# Editing a minibinder against a cyclophilin-like domain-containing protein

Target sequence: MRTAIRTLFLLMLVFVANVNAGEKTVKIQFNYHGKTVIGSLEDNPASREFLAMLPLTVKMEDYGAVEKVAWLPDKLNKANTLPAIKPATGDIAYYIPWGNLAIFRQDFRHSPGLIKLGRIDEGLAALQQSGSAEVRITRVENQ

Starting binder: MYTDEEIVEKFYILADIYQERKKKGKKINKEFFEELAENHPEVYQAIQQTIEEYGGATLEDFAR

Structure prediction before any mutation:
């Protein structure tokens, strides 16, 4: 067997791994009651539209015990159609009919019309507090 | 009976109806759903199917 073939194969594997490792996750920050909550956005069309709206200041409210919700100033685009999801605790989603951001504090039932944007990484416990508050949402600039 | 994809298509129609209503300063209430059932029966059906799939839910729970 030729040594050159083995070397080329190993270089291809390293190249593929480096390409995959170069993909970036966009982090966002919520300032809620003076507490910092960090989330990560998935790379999808809806998340990119949401990111383009930042920075935002919005009122965040309870929707029962399951969700914190905030109404966005504009709806996300129809081209972002995704199948229904079953929300999990910590999910950041967008609800198509009413145009609200939803952050899940508990798992929830299979729900058509929810588009997953990402997840909370840190500080979810701050969102367990009842009540309405203004929230500033910004992109984390550290890349 | 609608597939999940068809429900989402109806929900985009609902989003347009909602945004138009919001511009007029109107709220999402029981009368809104009655008007929806009469004027947009396919959208209303998608909402009802979603409620039925989740058992024990009501129209008010869906309205958020």
């Amino acid at each position: 067997m030729r040594t050159a073939i083995r070397t080329l194969f190993l270089l291809m594997l390293v190249f593929v791994a480096n390409v995959n490792a170069g993909e970036k996750t966009v982090k966002i920050q919520f300032n809620y009651h003076g507490k910092t909550v960090i989330g990560s956005l998935e790379d999808n069309p809806a998340s990119r539209e949401f990111l383009a709206m930042l920075p935002l200041t919005v009122k965040m409210e309870d929707y029962g015990a399951v969700e914190k919700v905030a109404w966005l100033p504009d709806k996300l685009n129809k081209a972002n159609t995704l199948p229904a999801i079953k929300p999990a605790t910590g999910d950041i989603a967008y609800y198509i009919p009413w145009g609200n951001l939803a952050i899940f504090r508990q798992d929830f039932r299979h729900s058509p019309g929810l588009i997953k944007l990402g997840r909370i990484d840190e500080g979810l416990a701050a969102l367990q507090q009842s009540g309405s508050a203004e929230v500033r949402i910004t992109r984390v600039e550290n890349q | 009976m609608y597939t999940d994809e068809e429900i989402v298509e109806k929900f985009y129609i609902l989003a347009d109806i909602y945004q138009e209503r919001k511009k007029k300063g109107k709220k999402i209430n029981k009368e809104f759903f009655e008007e929806l059932a009469e004027n947009h029966p396919e959208v209303y059906q998608a909402i009802q199917q979603t409620i039925e799939e989740y058992g024990g839910a009501t129209l008010e729970d869906f309205a958020r």

All structures and binding changes here are computed predictions, not laboratory measurements.

## Variant 1

What affinity change is expected from F11I?

A large decrease, so the starting design remains the parent. Phe11, on the binder's first helix, rests against target Pro97, Pro112 and Gly113. With isoleucine, the binder cannot be placed reliably, suggesting that this proline-rich surface needs a broad aromatic ring.

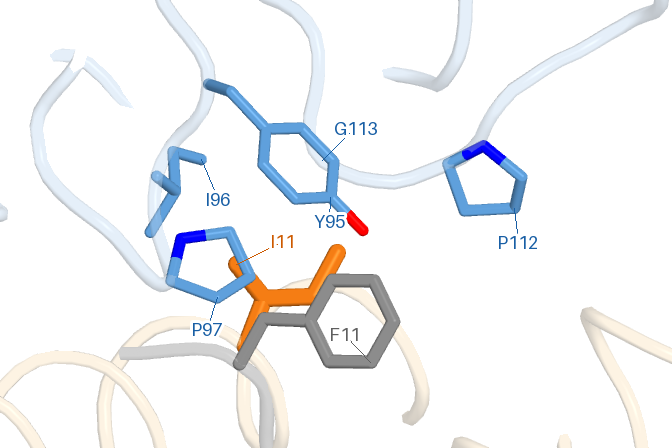
F11I laid onto the parent's pose, with the old side chain gray, the new one orange, and target residues including Pro97 and Pro112 blue. Here and below, any dashes link polar atoms that lie close in one sampled model; only those that persist from model to model count as bonds in the text.

## Variant 2

Is Y18V predicted to improve or spoil binding?

It seems to do neither, and is not kept. Both tyrosine and valine at this first-helix position touch target Trp98, so a smaller hydrophobic group appears sufficient.

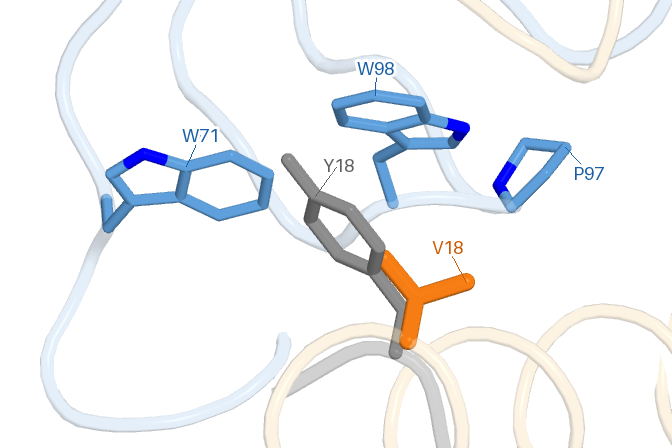
Y18V near target Trp71, Pro97 and Trp98, with the parent laid onto the new pose.

## Variant 3

Together, A15S, E53K, A57Q and T58W would impair recognition of the target. True?

Not true: predicted recognition improves, and this becomes the parent. On the binder's fourth helix, Gln57 gains packing and a backbone hydrogen bond with target Arg109, while unedited Asp61 gains a salt bridge to that arginine and contact with target Phe108.

Binder Ser15 only grazes target Ile96 and Pro97, where alanine packed. Binder Trp58 brushes target Tyr95 and Arg109, and binder Lys53 makes no lasting contact. The engagement of Arg109 may explain the gain, but no single edit can be credited.

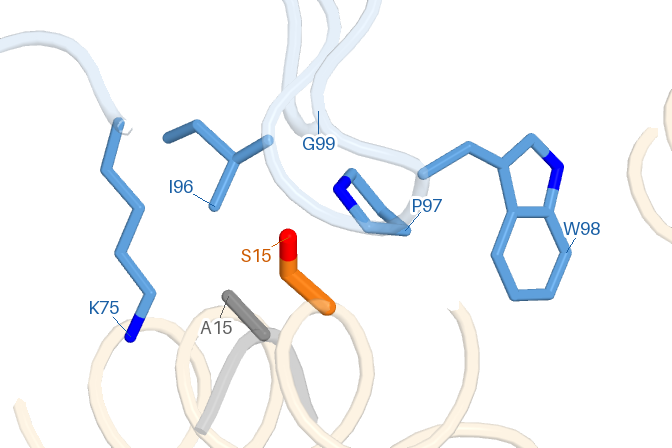
A15S near target Ile96, Pro97 and Trp98.

## Variant 4

In short, what is the expected effect of E9Y on binding?

Essentially none, and the parent stays. Neither glutamate nor tyrosine at this first-helix position holds a contact with the target, which probably explains the tolerance.

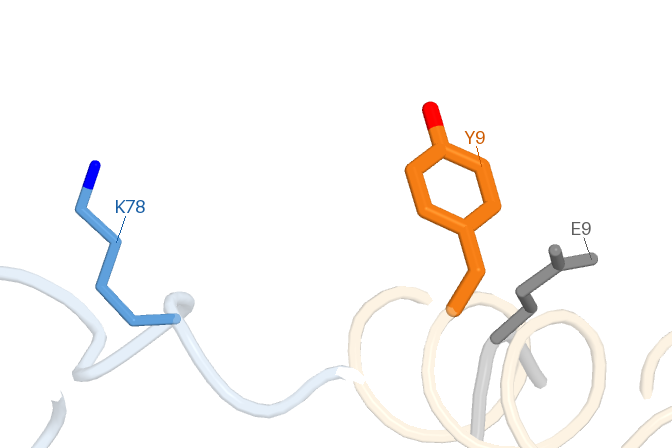
E9Y with target Lys78.

## Variant 5

How does F62L compare with the parent?

It is predicted to outperform it, and is carried forward. Phe62, on the binder's fourth helix, touches target Trp98. Leucine keeps that contact, reaches target Tyr95 and Pro97, and hydrogen-bonds to Trp98 through its own backbone. The benefit may come from better seating of this helix more than from leucine as such.

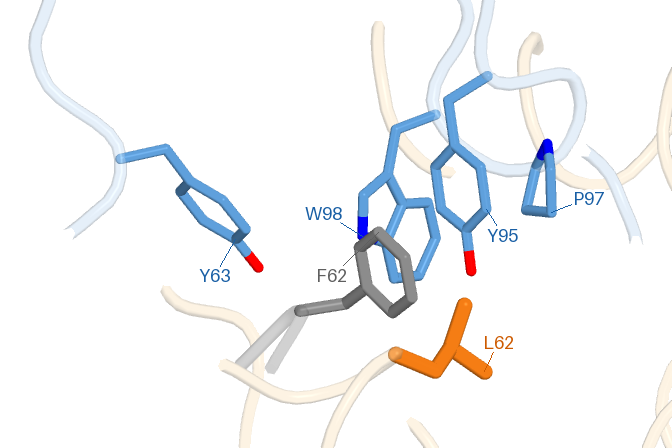
F62L beside target Tyr95, Pro97 and Trp98.

## Variant 6

What affinity change is expected from Y12I, S15I and L62V together?

A large decrease, so none is kept. Binder Tyr12 lies against target Lys75, Asn77 and Ile96 and hydrogen-bonds with Lys75 and the Leu76 backbone. In the variant's shifted pose, Ile12 meets only target Pro97. Binder Ile15 loses serine's backbone hydrogen bond to Pro97, and Val62 scarcely reaches the target. Both the first and fourth helices seem to lose anchorage.

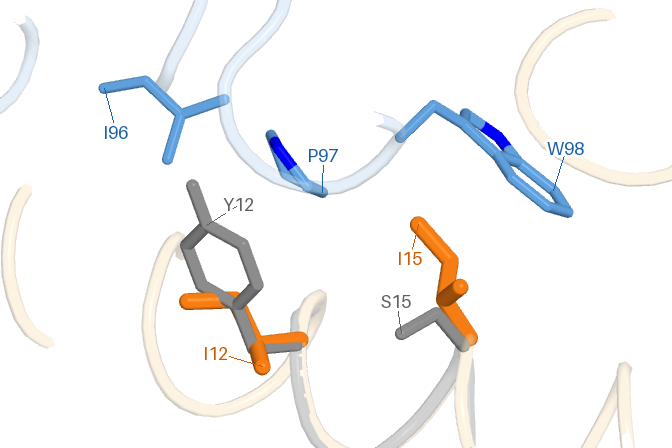
Y12I and S15I near target Ile96, Pro97 and Trp98, with the parent laid onto the new pose.

## Variant 7

Would G56D tend to improve or spoil binding?

It is predicted to spoil it badly, and is dropped. Neither residue at this fourth-helix position has a steady target contact. Binder Asp4 and Ser15 change partners, but the contacts do not explain so large a loss.

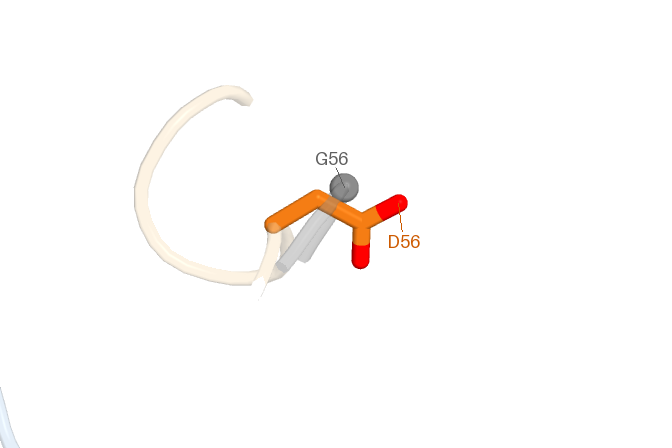
G56D, with no target residue close enough to draw.

## Variant 8

R64N would impair recognition of the target. True?

True: predicted recognition suffers greatly, and the parent stands. The binder's terminal Arg64 lies against target Tyr63 and Phe108 and forms a salt bridge with Glu67. Asparagine keeps none of this, probably because it lacks both the reach and the positive charge.

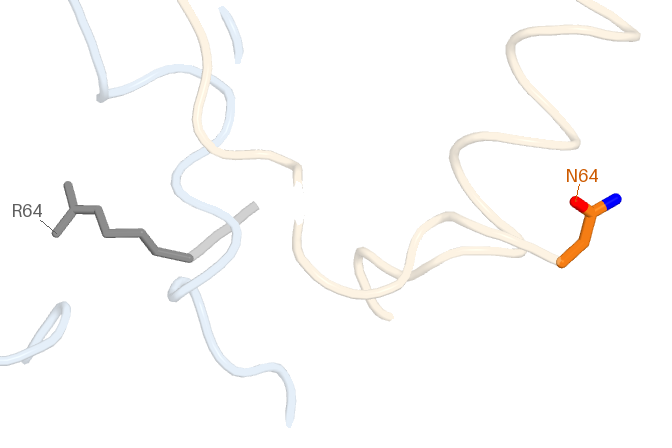
R64N, with the parent laid onto the new pose and no target residue near enough to draw.

## Variant 9

What is the expected effect of combining Y18F, Q48L and Q57W?

Binding is expected to diminish sharply, so the set is discarded. Binder Phe18 retains tyrosine's contacts with target Trp71 and Trp98, and third-helix position 48 stays off the interface. Binder Trp57 spreads beyond target Arg109 to Phe108, Ser111 and Pro112, yet binder Ser15, Gln19 and Asp61 each lose packing. The bulky ring may unsettle the fit, though its effect is not isolated.

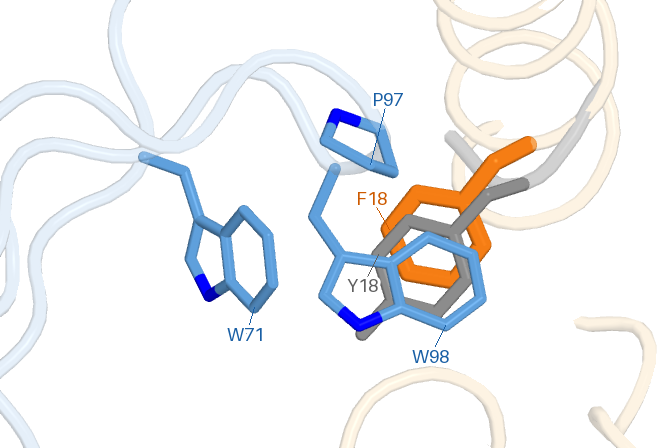
Y18F beside target Trp71, Pro97 and Trp98.

## Variant 10

How does V8K fare against the parent?

It is predicted to underperform, and is not kept. Val8, on the binder's first helix, sits against target Ala79, Thr81 and Leu82. The variant docks differently, with Lys8 meeting target Tyr63, Tyr95 and Trp98 and pairing with Glu67. A charge probably suits the original, largely nonpolar patch poorly.

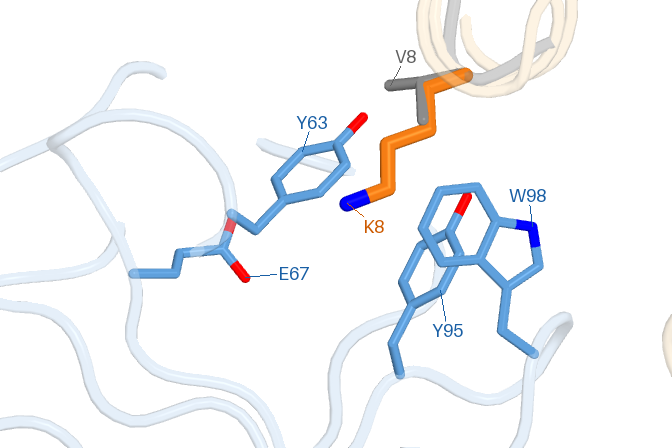
V8K near target Tyr63, Glu67, Tyr95 and Trp98, with the parent laid onto the new pose.

## Variant 11

What affinity change is expected from D4T, F11L and Y12L?

A steep decrease, leaving the parent in place. Binder Asp4 and Phe11 touch target Leu82, Phe11 also covers target Pro97, and binder Tyr12 holds the target's Lys75 loop. The variant has no dependable pose. Removing neighboring aromatic rings is a plausible cause, although D4T may contribute.

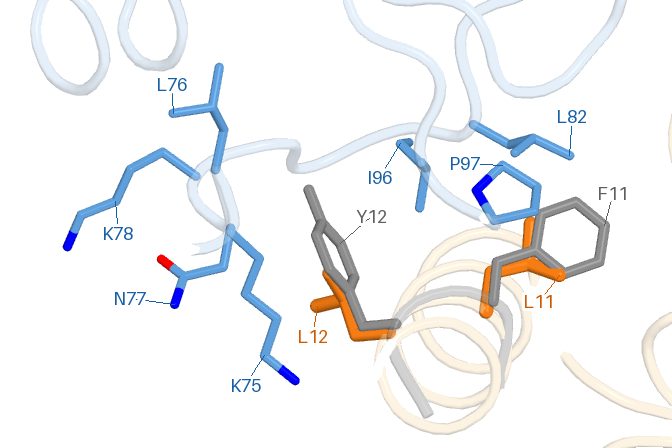
Y12L and F11L with target Lys75, Leu82, Ile96 and Pro97.

## Variant 12

Do E5T, K22N and L62Y together improve or spoil predicted binding?

They spoil it severely and are dropped. In the parent, Glu5 skims target Asn80, Lys22 leans on target Trp71, and Leu62 fits against target Tyr95, Pro97 and Trp98. Tyrosine's hydroxyl may be hard to accommodate there, but no trustworthy complex emerges to show the cause.

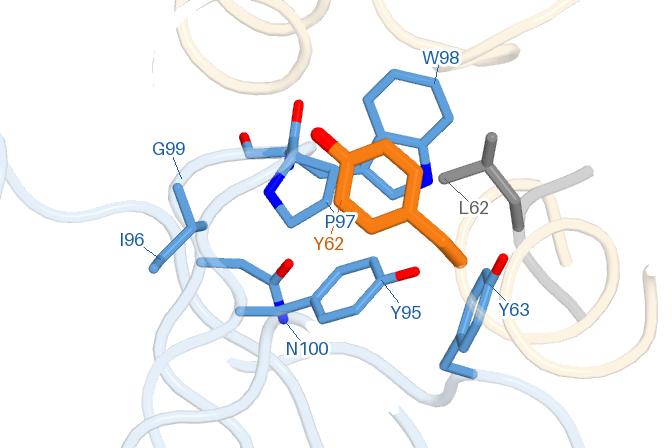
L62Y laid onto the parent's pose near target Tyr95, Pro97 and Trp98.

## Variant 13

V8Y would impair recognition of the target. True?

True, and by a wide predicted margin, so valine stays. Tyrosine trades valine's patch for target Pro83 and Ile96. The pose shifts, and binder Asp4, Ile7 and Phe11 all leave target Leu82. The ring is probably too large for the original site.

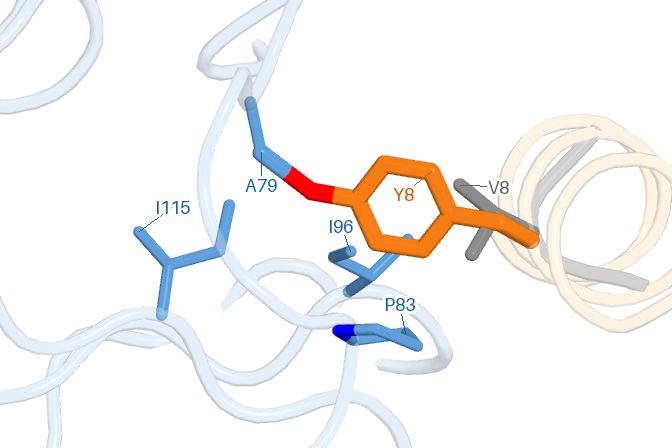
V8Y near target Pro83 and Ile96, with the parent laid onto the new pose.

## Variant 14

What effect should F11W, G56D and L62F together have on binding?

They are expected to enhance it, and this becomes the parent. Binder Trp11 keeps phenylalanine's contacts with target Leu82 and Pro97 and adds Ile96, Pro112 and Gly113. Binder Phe62 loses target Tyr95 but retains Pro97, Trp98 and the backbone hydrogen bond. Binder Asp56 stays off the interface.

The broader ring at position 11 plausibly helps, but the edits are not separated. G56D alone was very unfavorable and L62F reverses an earlier gain, so context appears to matter.

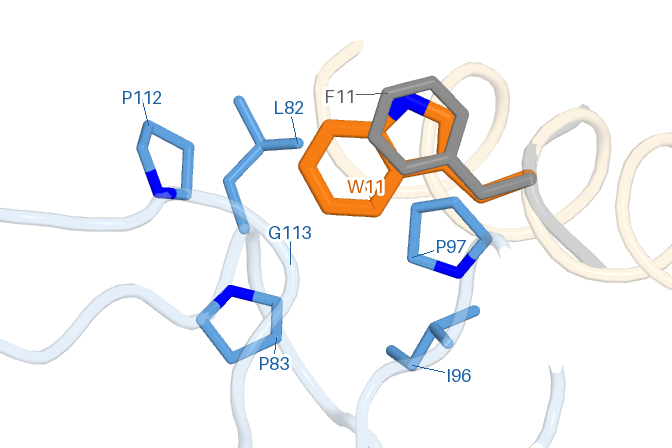
F11W among target Leu82, Ile96, Pro97, Pro112 and Gly113.

## Variant 15

How does a binder with S15A, D16G and D61N compare with the parent?

It is predicted to underperform, and is set aside. Binder Ala15 touches target Pro97 and Trp98 as serine does, but Gly16 gives up the salt bridge to target Lys75. Binder Asn61 exchanges packing against target Phe108 and the Arg109 salt bridge for hydrogen bonds to Arg109, Ser111 and the His110 backbone. The lost charge pairs are a likely cost.

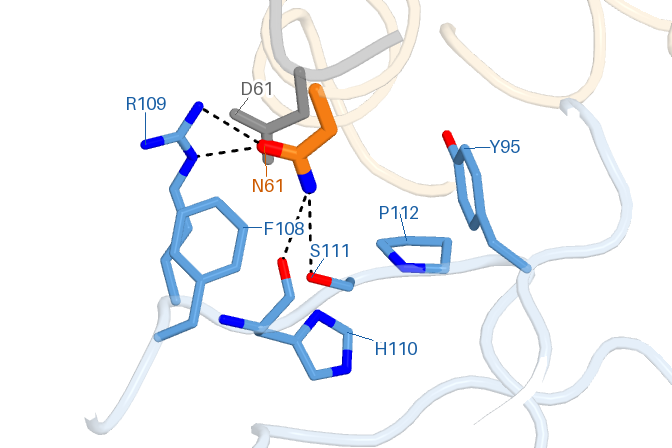
D61N near target Phe108, Arg109, His110 and Ser111.

## Variant 16

What affinity change is expected from W58T?

A large decrease, so tryptophan stays. In this parent, Trp58 covers target Pro97 and Pro112 and hydrogen-bonds to the Pro112 backbone. Threonine keeps only the Pro112 packing, and binder Asp61 loses touch with target Phe108. The indole seems to supply both a broad face and a well-placed hydrogen bond donor.

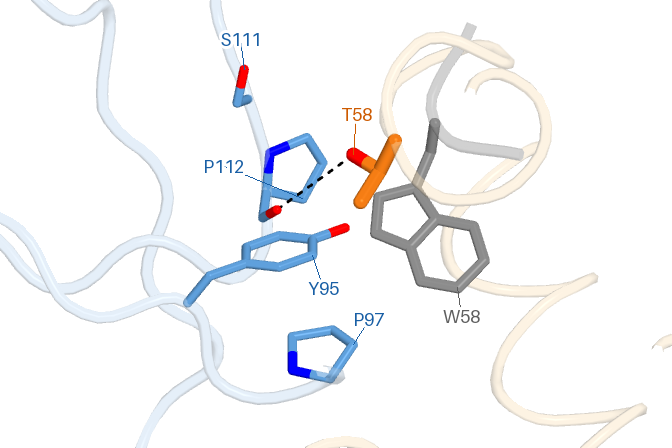
W58T beside target Pro97 and Pro112.

## Variant 17

Would D4E, W11I, Y12V and Y18A together improve or spoil binding?

They are predicted to spoil it greatly, and are not kept. In a shifted pose, binder Ile11 retains only target Pro97 and Pro112, binder Val12 loses the target's Lys75 loop, and binder Ala18 falls short of target Trp98. Binder Glu4 leaves target Leu82 for a hydrogen bond to His110, which apparently cannot offset the lost aromatic surface.

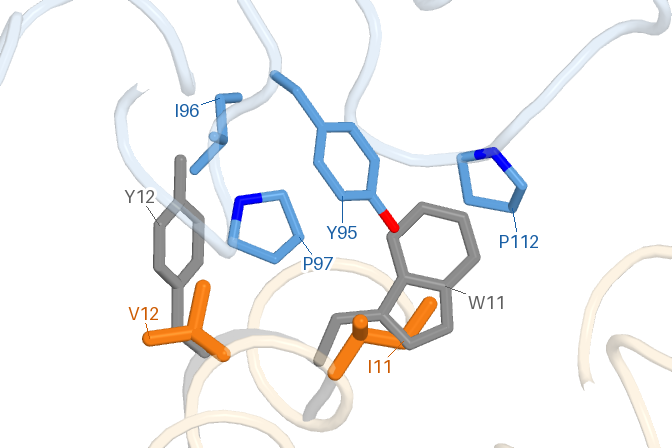
W11I and Y12V near target Ile96, Pro97 and Pro112, with the parent laid onto the new pose.

## What this target wants from a binder

The best design is variant 14, predicted to bind far better than the start. It carries F11W, A15S, E53K, G56D, A57Q and T58W.

Its sequence: MYTDEEIVEKWYILSDIYQERKKKGKKINKEFFEELAENHPEVYQAIQQTIEKYGDQWLEDFAR

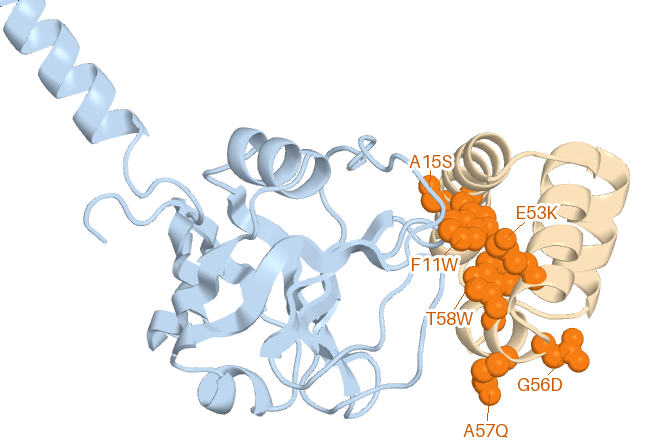
The final complex, with the target pale blue, the binder pale orange, and side chains that differ from the start as orange spheres.

The predictions favor broad aromatic rings over target Pro97 and Pro112, supplied by binder Trp11 and Trp58. They also favor a small nonpolar residue at binder position 8 against target Leu82, and leucine or phenylalanine at position 62 against target Trp98. Binder Tyr12 appears to secure the target's Lys75 loop, though it changes only in combinations.

Around this core, they favor complementary charges: most clearly binder Arg64 with target Glu67, and probably binder Asp16 and Asp61 with target Lys75 and Arg109, respectively. Binder positions 9 and 18 show some tolerance.

The predictions argue against aliphatic residues at binder positions 11 and 12, charge or bulk at 8, a small side chain at 58, and removing the salt bridges.